Interviewer: The target is the molybdenum cofactor biosynthesis protein MoaE from Rhodococcus: MTIHPNPPGAAVPFEVGDDICTGSVWVGVDSGPLSVDAAMQWAVLPQCGAIVAFSGVVREASDGCVGVESIDYEVYAAAVTPRLFEISRCALERWPMLGRIVLRHRCGRVELGESSVVVVVSSPHRGDAFEAAEFCIDVLKRTVPVWKLEHSSTESQWVETGVLIETVAESARHWDLDHASSTRTRNRGIS

The starting design is a 63-residue minibinder: MVSEAVKESFEKIGERIAERREELFPGADDEEFKEKLFEQARRIFSLSEEEAKELDIDEIVKR

Backbone model:
């Protein structure tokens, strides 16, 4: 059975199963396949001409082993869904022109080539959408408690990321420092 | 007030942390481990000190 959160266009936050969905944010944990297409369609708004999607996909090489065939993700919605919401709120404050944000993480068994995490961001123009999408996934990886068991043909190995996590505020500051070191051109007529 | 879902999730997450107690917090006695687990739960679930006191940390440490 597929449980599809069908967020209404309501401006008031509500929960659907374990999801949090507002007029601008849709976050949650799924035990079934993630749909990048559904997330992108939900992110459409009349004022937004850009949508950026990131999909984190199980690949054959990872931190734990080579020859990975699948990963079992232990993801606890009671911890993860509120954290995904916190990340999305942080992004909306940093890029006030953003339209919608979708942050969804899969729990349970994910096969080679399947998505474990999806980030979708819409905005009027592509610059903010790209920056905010990168921010969301970078902060997610530092702040969201996830335990994974990687399976290859010969062994299984835990890869732990759910302990000693950063707060969203700490991670956002780290992100700023990483991006402040790059030369950024904004031509404002300043020589 | 901490929800039942948070308490249930904490039981599972606490067991995961306890399974690797010596790796994560080498040399910690039971009281030090309880303090570390308390702070980890607060970070993981975004809980106040008062909310975190509702979690059954002693049960996790007993094993």
């Amino acid at each position: 059975m597929t449980i599809h959160p069908n967020p209404p266009g309501a401006a008031v936050p509500f929960e659907v199963g374990d999801d949090i969905c507002t007029g601008s944010v849709w976050v949650g944990v799924d035990s079934g396949p993630l749909s990048v297409d559904a997330a992108m369609q939900w992110a459409v708004l009349p004022q937004c001409g850009a949508i950026v999607a990131f999909s984190g996909v199980v690949r054959e090489a990872s931190d734990g082993c080579v020859g990975v065939e699948s990963i079992d993700y232990e993801v606890y919605a009671a911890a993860v869904t509120p954290r995904l919401f916190e990340i999305s709120r942080c992004a909306l404050e940093r890029w006030p022109m953003l339209g919608r944000i979708v942050l969804r993480h899969r729990c349970g068994r994910v096969e080679l080539g399947e998505s474990s995490v999806v980030v979708v961001v819409s905005s009027p123009h592509r610059g903010d959408a790209f920056e905010a999408a990168e921010f969301c996934i970078d902060v997610l990886k530092r702040t969201v408690p996830v335990w994974k068991l990687e399976h290859s043909s010969t062994e299984s190995q835990w890869v732990e990321t759910g302990v000693l996590i950063e707060t969203v505020a700490e991670s956002a500051r780290h992100w700023d420092l990483d991006h402040a070191s790059s030369t950024r051109t904004r031509n404002r007529g300043i020589s | 007030m901490v929800s039942e879902a948070v308490k249930e999730s904490f039981e599972k997450i606490g067991e995961r942390i306890a399974e690797r107690r010596e790796e994560l917090f080498p040399g910690a006695d039971d009281e030090e481990f309880k303090e570390k687990l308390f702070e980890q739960a607060r970070r993981i679930f975004s809980l106040s000190e008062e909310e975190a006191k509702e979690l059954d940390i002693d049960e996790i440490v007993k094993r």

Where do they meet?

Designer: The binder's first helix lies against the target's Tyr76, Trp147, Trp158 and the loop from Glu160 onward, with Arg16 pairing with Glu74. Its second helix reaches Ala79, Arg83, Leu164 and Glu170. Residues numbered above 63 are the target's, and the rest are the binder's unless I say otherwise. Every structure, and every gain or loss, is computed rather than measured.

Interviewer: Each candidate is built on the best design so far, the incumbent. Do Glu23 to Val and Arg43 to Lys hurt binding?

Designer: No, they are predicted to help, and both carry forward. Glu23 has no steady contact, whereas valine rests against Glu160 and removes a possible repulsion. Lys43 keeps arginine's salt bridge to Glu170 and backbone hydrogen bond to Arg83, trading a hydrogen bond to Ile165 for packing against Ile165 and Thr167.

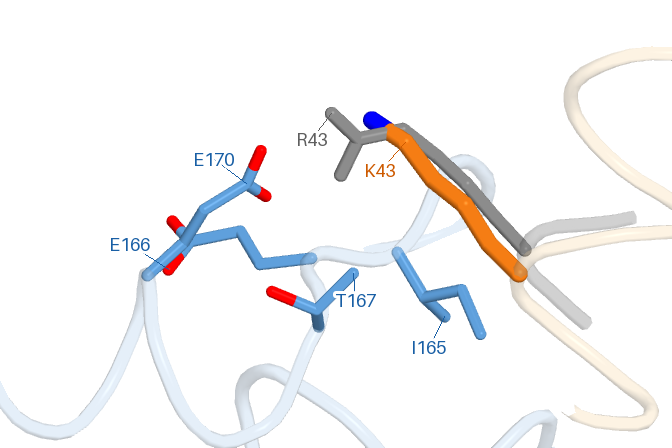
Arg43 to Lys near the target's Ile165, Thr167 and Glu170, with the old side chain gray, the new one orange and target residues blue. These views use one predicted model apiece and draw its polar contacts as dashes; the text goes by what most predictions agree on, which may be fewer bonds.

Interviewer: Do Ser9 to Arg and Lys12 to Ala make a weaker binder?

Designer: Yes, weaker in the prediction. Arg9 adds a salt bridge to Glu74 and a hydrogen bond to Val75's backbone. But Ala12 gives up lysine's contact with Tyr76, Ile13 leaves that ring too, and Phe45 moves from Ala79 to Tyr76. The rearrangement may outweigh the new bonds.

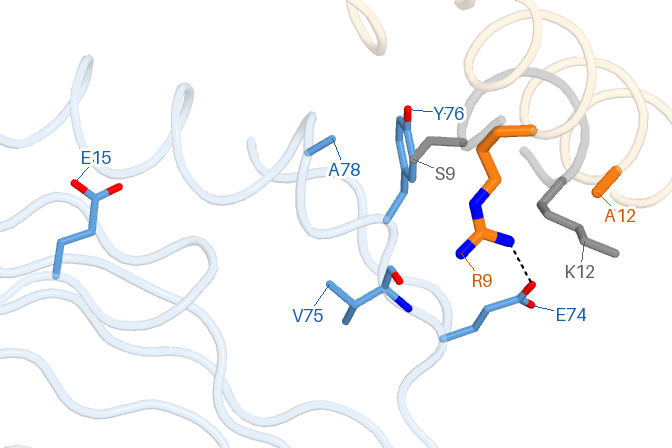
Ser9 to Arg and Lys12 to Ala near the target's Glu74, Val75 and Tyr76.

Interviewer: Would Arg20 to Gln with Leu24 to Tyr be stronger or weaker?

Designer: Much stronger, by prediction, and it becomes the incumbent. Gln20 exchanges a salt bridge with Glu160 for contact with Thr161. Leu24 touches Val163 and Leu164; tyrosine lies against Gly162 and Leu164 and hydrogen-bonds to Trp147. A ring with a polar tip plausibly suits that spot, though the replacements share the credit.

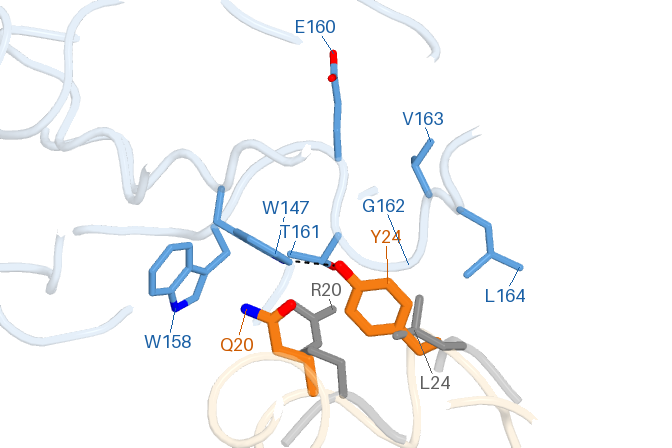
Leu24 to Tyr and Arg20 to Gln near the target's Trp147, Glu160, Thr161 and Leu164.

Interviewer: Can Ile17 to Leu and Lys43 to Phe be regarded as beneficial?

Designer: No, they are predicted to be very detrimental. Position 17 moves from Trp147 to Val163. Phe43 still touches Ile165 but has no charge to pair with Glu170, and Tyr24 and Phe25 both lose Leu164.

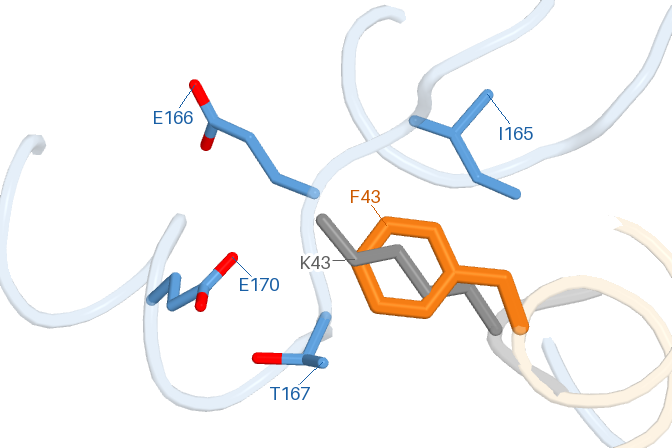
Lys43 to Phe near the target's Ile165, Thr167 and Glu170.

Interviewer: With Val23 to Glu and Tyr24 to Phe, is affinity lost or gained?

Designer: Predicted affinity falls sharply. Glu23 puts a negative charge close to Glu160. Phe24 keeps Leu164, but loses Gly162 and lacks the hydroxyl that bonds to Trp147. Either could be costly.

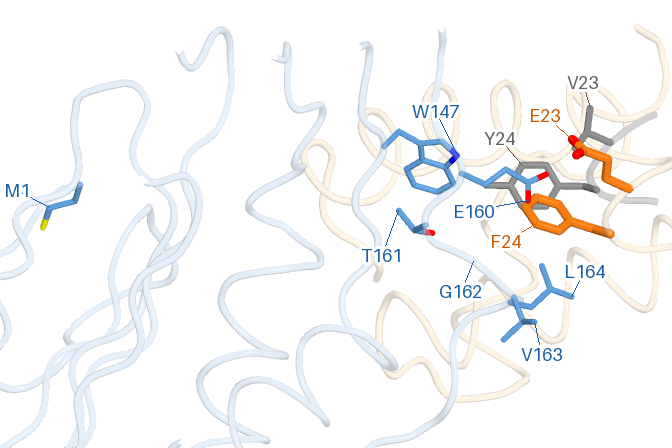
Tyr24 to Phe and Val23 to Glu near the target's Trp147, Glu160 and Leu164.

Interviewer: Is binding diminished by Ala5 to Ile, Gln20 to Trp and Lys43 to Glu?

Designer: Yes, greatly, in the model. Ile5 loses alanine's faint contact with Ala78, and Trp20 meets Glu160 instead of Thr161. Glu43 reverses the charge and forfeits the Glu170 salt bridge, while Ile44 loses its backbone bond to Arg83. As with Phe43, the missing positive charge is a likely contributor.

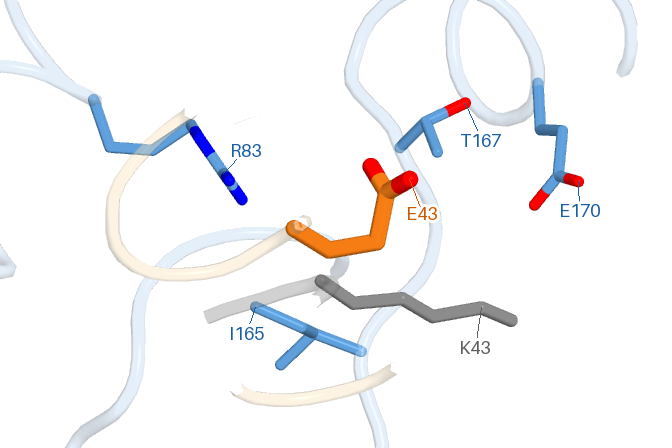
Lys43 to Glu near the target's Arg83, Thr167 and Glu170.

Interviewer: Do Phe45 to Leu and Ser46 to Gly hurt binding?

Designer: Yes, the predicted harm is large. Leu45 still touches Ala79, but glycine drops serine's hydrogen bond to Arg83. The binder shifts, and Gln20 and Val23 leave Thr161. A smaller side chain at 45 and a more flexible loop may seat it less well.

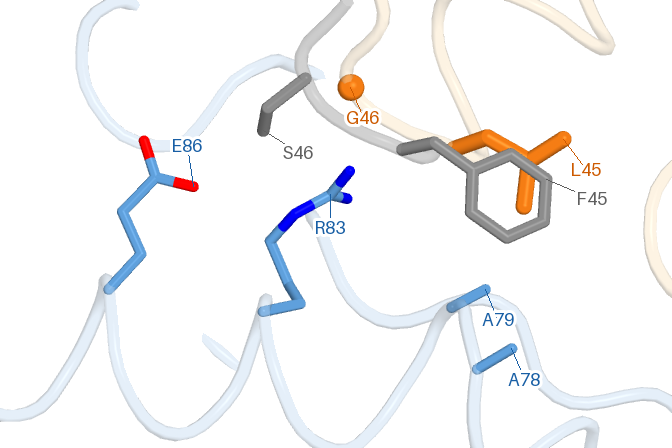
Phe45 to Leu and Ser46 to Gly near the target's Ala79 and Arg83.

Interviewer: Do Arg16 to Met and Gln40 to Met make a weaker binder?

Designer: Yes, far weaker as modelled, with no reliable placement on the target. In the incumbent, Gln40 touches Leu164, while Arg16 pairs with Glu74 and lies against Trp147 and Trp158. Methionine can offer packing but no charge, which may be the problem at 16.

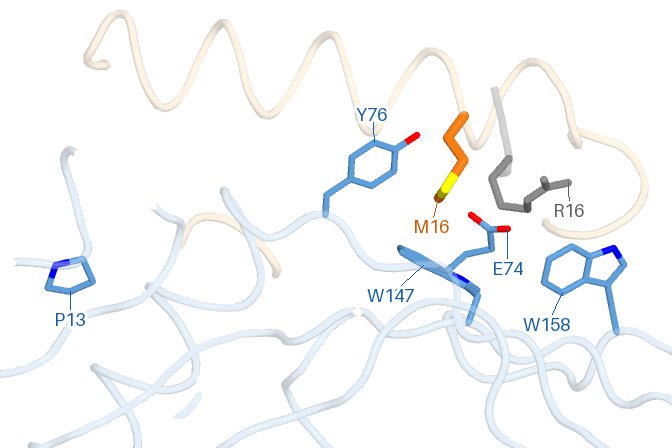
Arg16 to Met near the target's Glu74, Trp147 and Trp158.

Interviewer: Would Lys12 to Phe with Tyr24 to Leu be stronger or weaker?

Designer: Much weaker, the prediction suggests. The binder moves, Phe12 meets Glu74 rather than Tyr76, and Ile13 loses Tyr76 too. Leu24 holds on to Gly162 but not Leu164, and, like phenylalanine, cannot hydrogen-bond to Trp147.

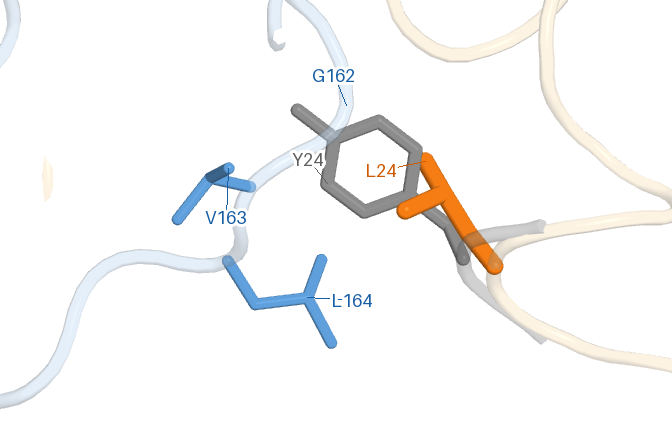
Tyr24 to Leu near the target's Gly162, Val163 and Leu164, with the old binder laid onto the new pose.

Interviewer: Are Val6 to Ala, Gln20 to Met and Phe45 to Glu beneficial?

Designer: No, they are computed to be strongly detrimental. Ala6 loses a marginal contact with Ala78. Met20 swaps Thr161 for Trp147 and Trp158, but Glu45 only grazes Ala79. Putting a charge where a ring covers that nonpolar patch is a plausible cost.

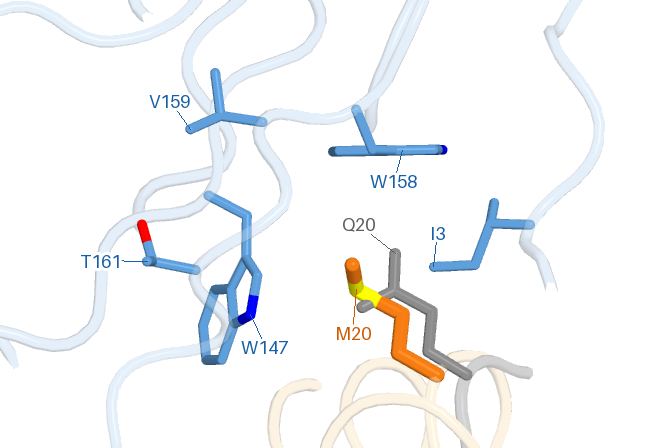
Gln20 to Met near the target's Trp147, Trp158 and Thr161.

Interviewer: Do Phe25 to Met and Gln40 to Phe lose or gain affinity?

Designer: They lose a great deal of predicted affinity, and no convincing complex emerges. Both original residues rest on Leu164, so that patch may be particular about shape, but there are no trustworthy new contacts to judge by.

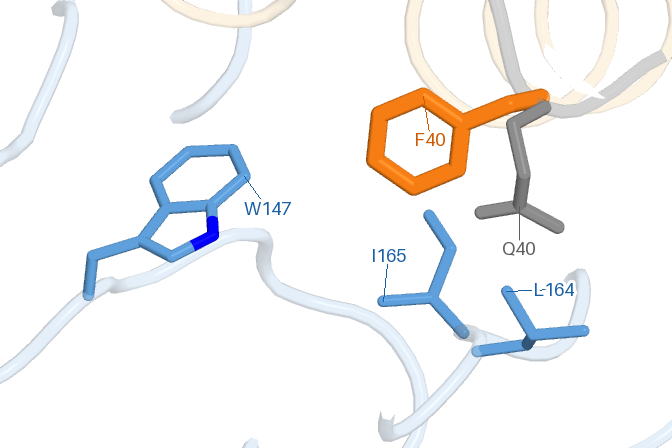
Gln40 to Phe near the target's Trp147, Leu164 and Ile165, with the variant laid onto the earlier design's pose.

Interviewer: Is binding diminished by Val23 to His and Gln40 to Leu?

Designer: Yes, predicted binding drops. His23 finds no lasting partner where valine touches Thr161. Leu40 leaves Leu164 and only brushes Ile165, and Tyr24 and Phe25 lose Leu164 too. A more hydrophobic residue at 40 does not guarantee better packing.

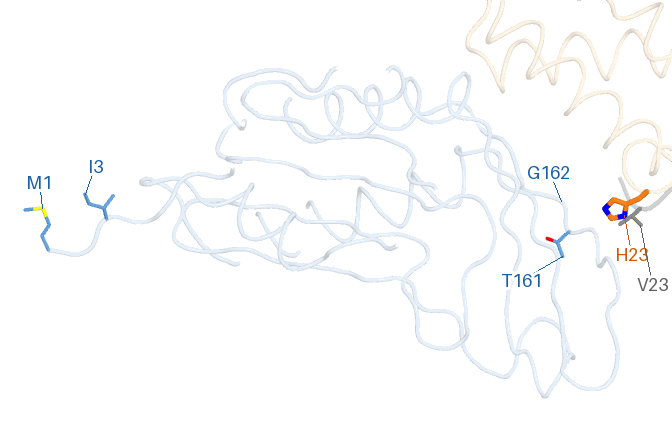
Val23 to His near the target's Thr161 and Gly162.

Interviewer: Do Lys12 to Glu and Ser46 to Arg hurt binding?

Designer: Yes, severely in the prediction, which cannot place the binder with confidence. The old residues touch Tyr76 and Arg83, respectively. Glu12 might be repelled by the target's Glu15 or Glu74, and Arg46 by Arg83, but that is inference.

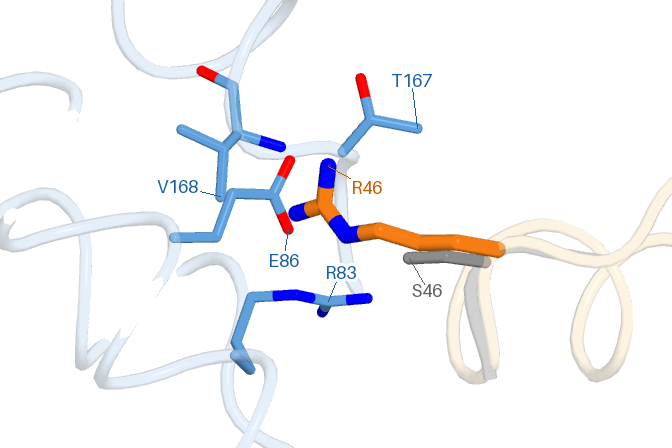
Ser46 to Arg near the target's Arg83 and Glu86, with the variant laid onto the earlier design's pose.

Interviewer: Do Glu11 to Asp and Lys12 to Gly make a weaker binder?

Designer: No, a stronger one is predicted, and it is the new incumbent. Neither acid at 11 makes steady contact. Gly12 trades packing against Tyr76 for glancing contacts with it, Glu74 and the target's Ile3, while Gln40 gains a hydrogen bond to Ile165's backbone. Glycine usually destabilizes helices, and these contacts don't clearly explain the gain.

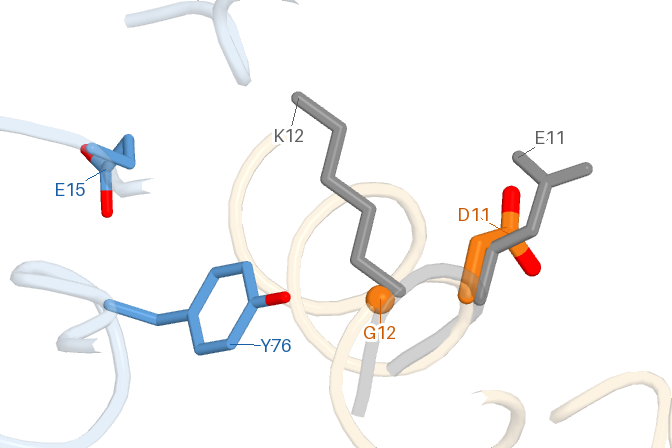
Lys12 to Gly and Glu11 to Asp near the target's Glu15 and Tyr76.

Interviewer: Would Glu8 to Asp, Ile13 to Ser and Arg16 to Glu together be stronger or weaker?

Designer: Far weaker in the model, with no dependable pose. Glu8 hardly touches the target, but Ile13 contacts Tyr76 and Trp147, and serine has little nonpolar surface to offer them. Glu16 would set a like charge against arginine's partner, Glu74.

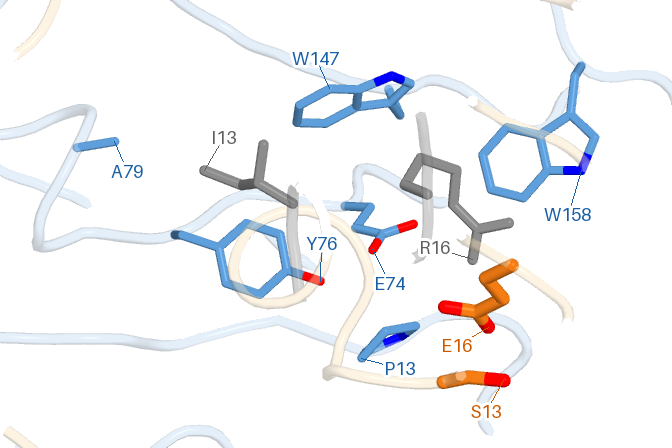
Arg16 to Glu and Ile13 to Ser near the target's Glu74, Tyr76 and Trp147, with the variant laid onto the earlier design's pose.

Interviewer: Can Ser9 to Ala, Ile17 to Tyr and Ser46 to Asp be regarded as beneficial?

Designer: Yes, they are predicted to be, and they are kept. Ala9 retains the Tyr76 contact and favors a helix, while Tyr17 brings a broader surface to Trp147. Asp46 loses the hydrogen bond and only skims Arg83, although its charge is complementary. Gln20 and Val23 move from Thr161 to Glu160, and Gln40 adds packing against Ile165. No single replacement can claim the gain.

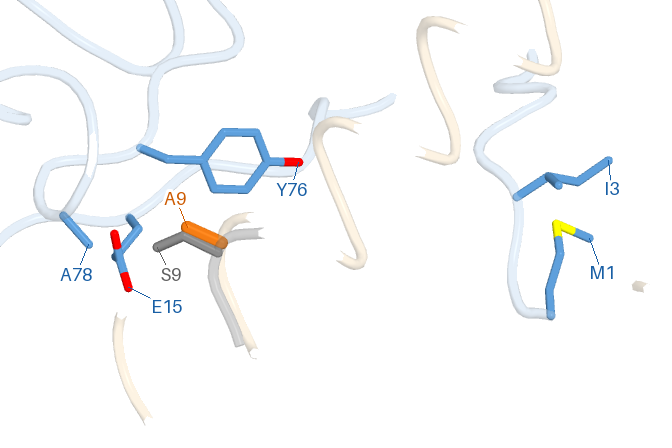
Ser9 to Ala near the target's Glu15, Tyr76 and Ala78.

Interviewer: Which design is best overall?

Designer: That last candidate, with a confident modelled interface and predicted binding far better than the start. It carries Ala9, Asp11, Gly12, Tyr17, Gln20, Val23, Tyr24, Lys43 and Asp46: MVSEAVKEAFDGIGERYAEQREVYFPGADDEEFKEKLFEQARKIFDLSEEEAKELDIDEIVKR

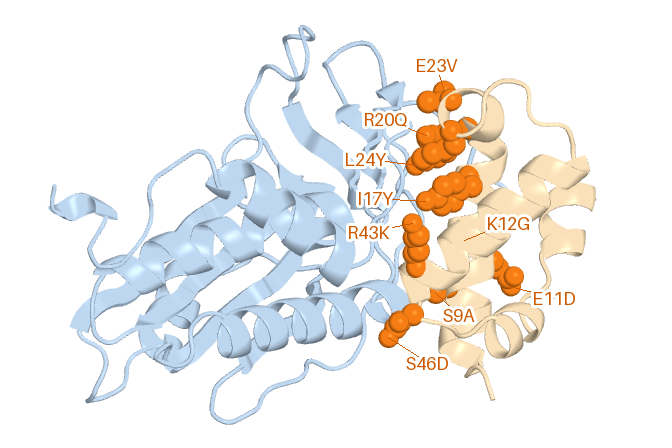
The whole final complex, with the target pale blue, the binder pale orange and side chains that differ from the start as orange spheres.

Interviewer: What does this target want from a binder?

Designer: Replacements always come in groups here, so each preference is an inference. On the first helix, the predictions favor a small residue at 9, nonpolar Ile13 and Tyr17 against the target's aromatic rings, and Arg16 facing Glu74. They favor uncharged Gln20 and Val23 beside Glu160, and Tyr24 bonding to Trp147. Further along, they favor Phe25 and Gln40 at Leu164, a positive charge at 43 for Glu170, Ile44 against Pro145 and Ile165, and Phe45 over Ala79.

They disfavor acids at 12, 16, 23, 43 or 45, arginine or glycine at 46, losing the hydroxyl at 24, and exchanging Gln40 for a hydrophobic side chain.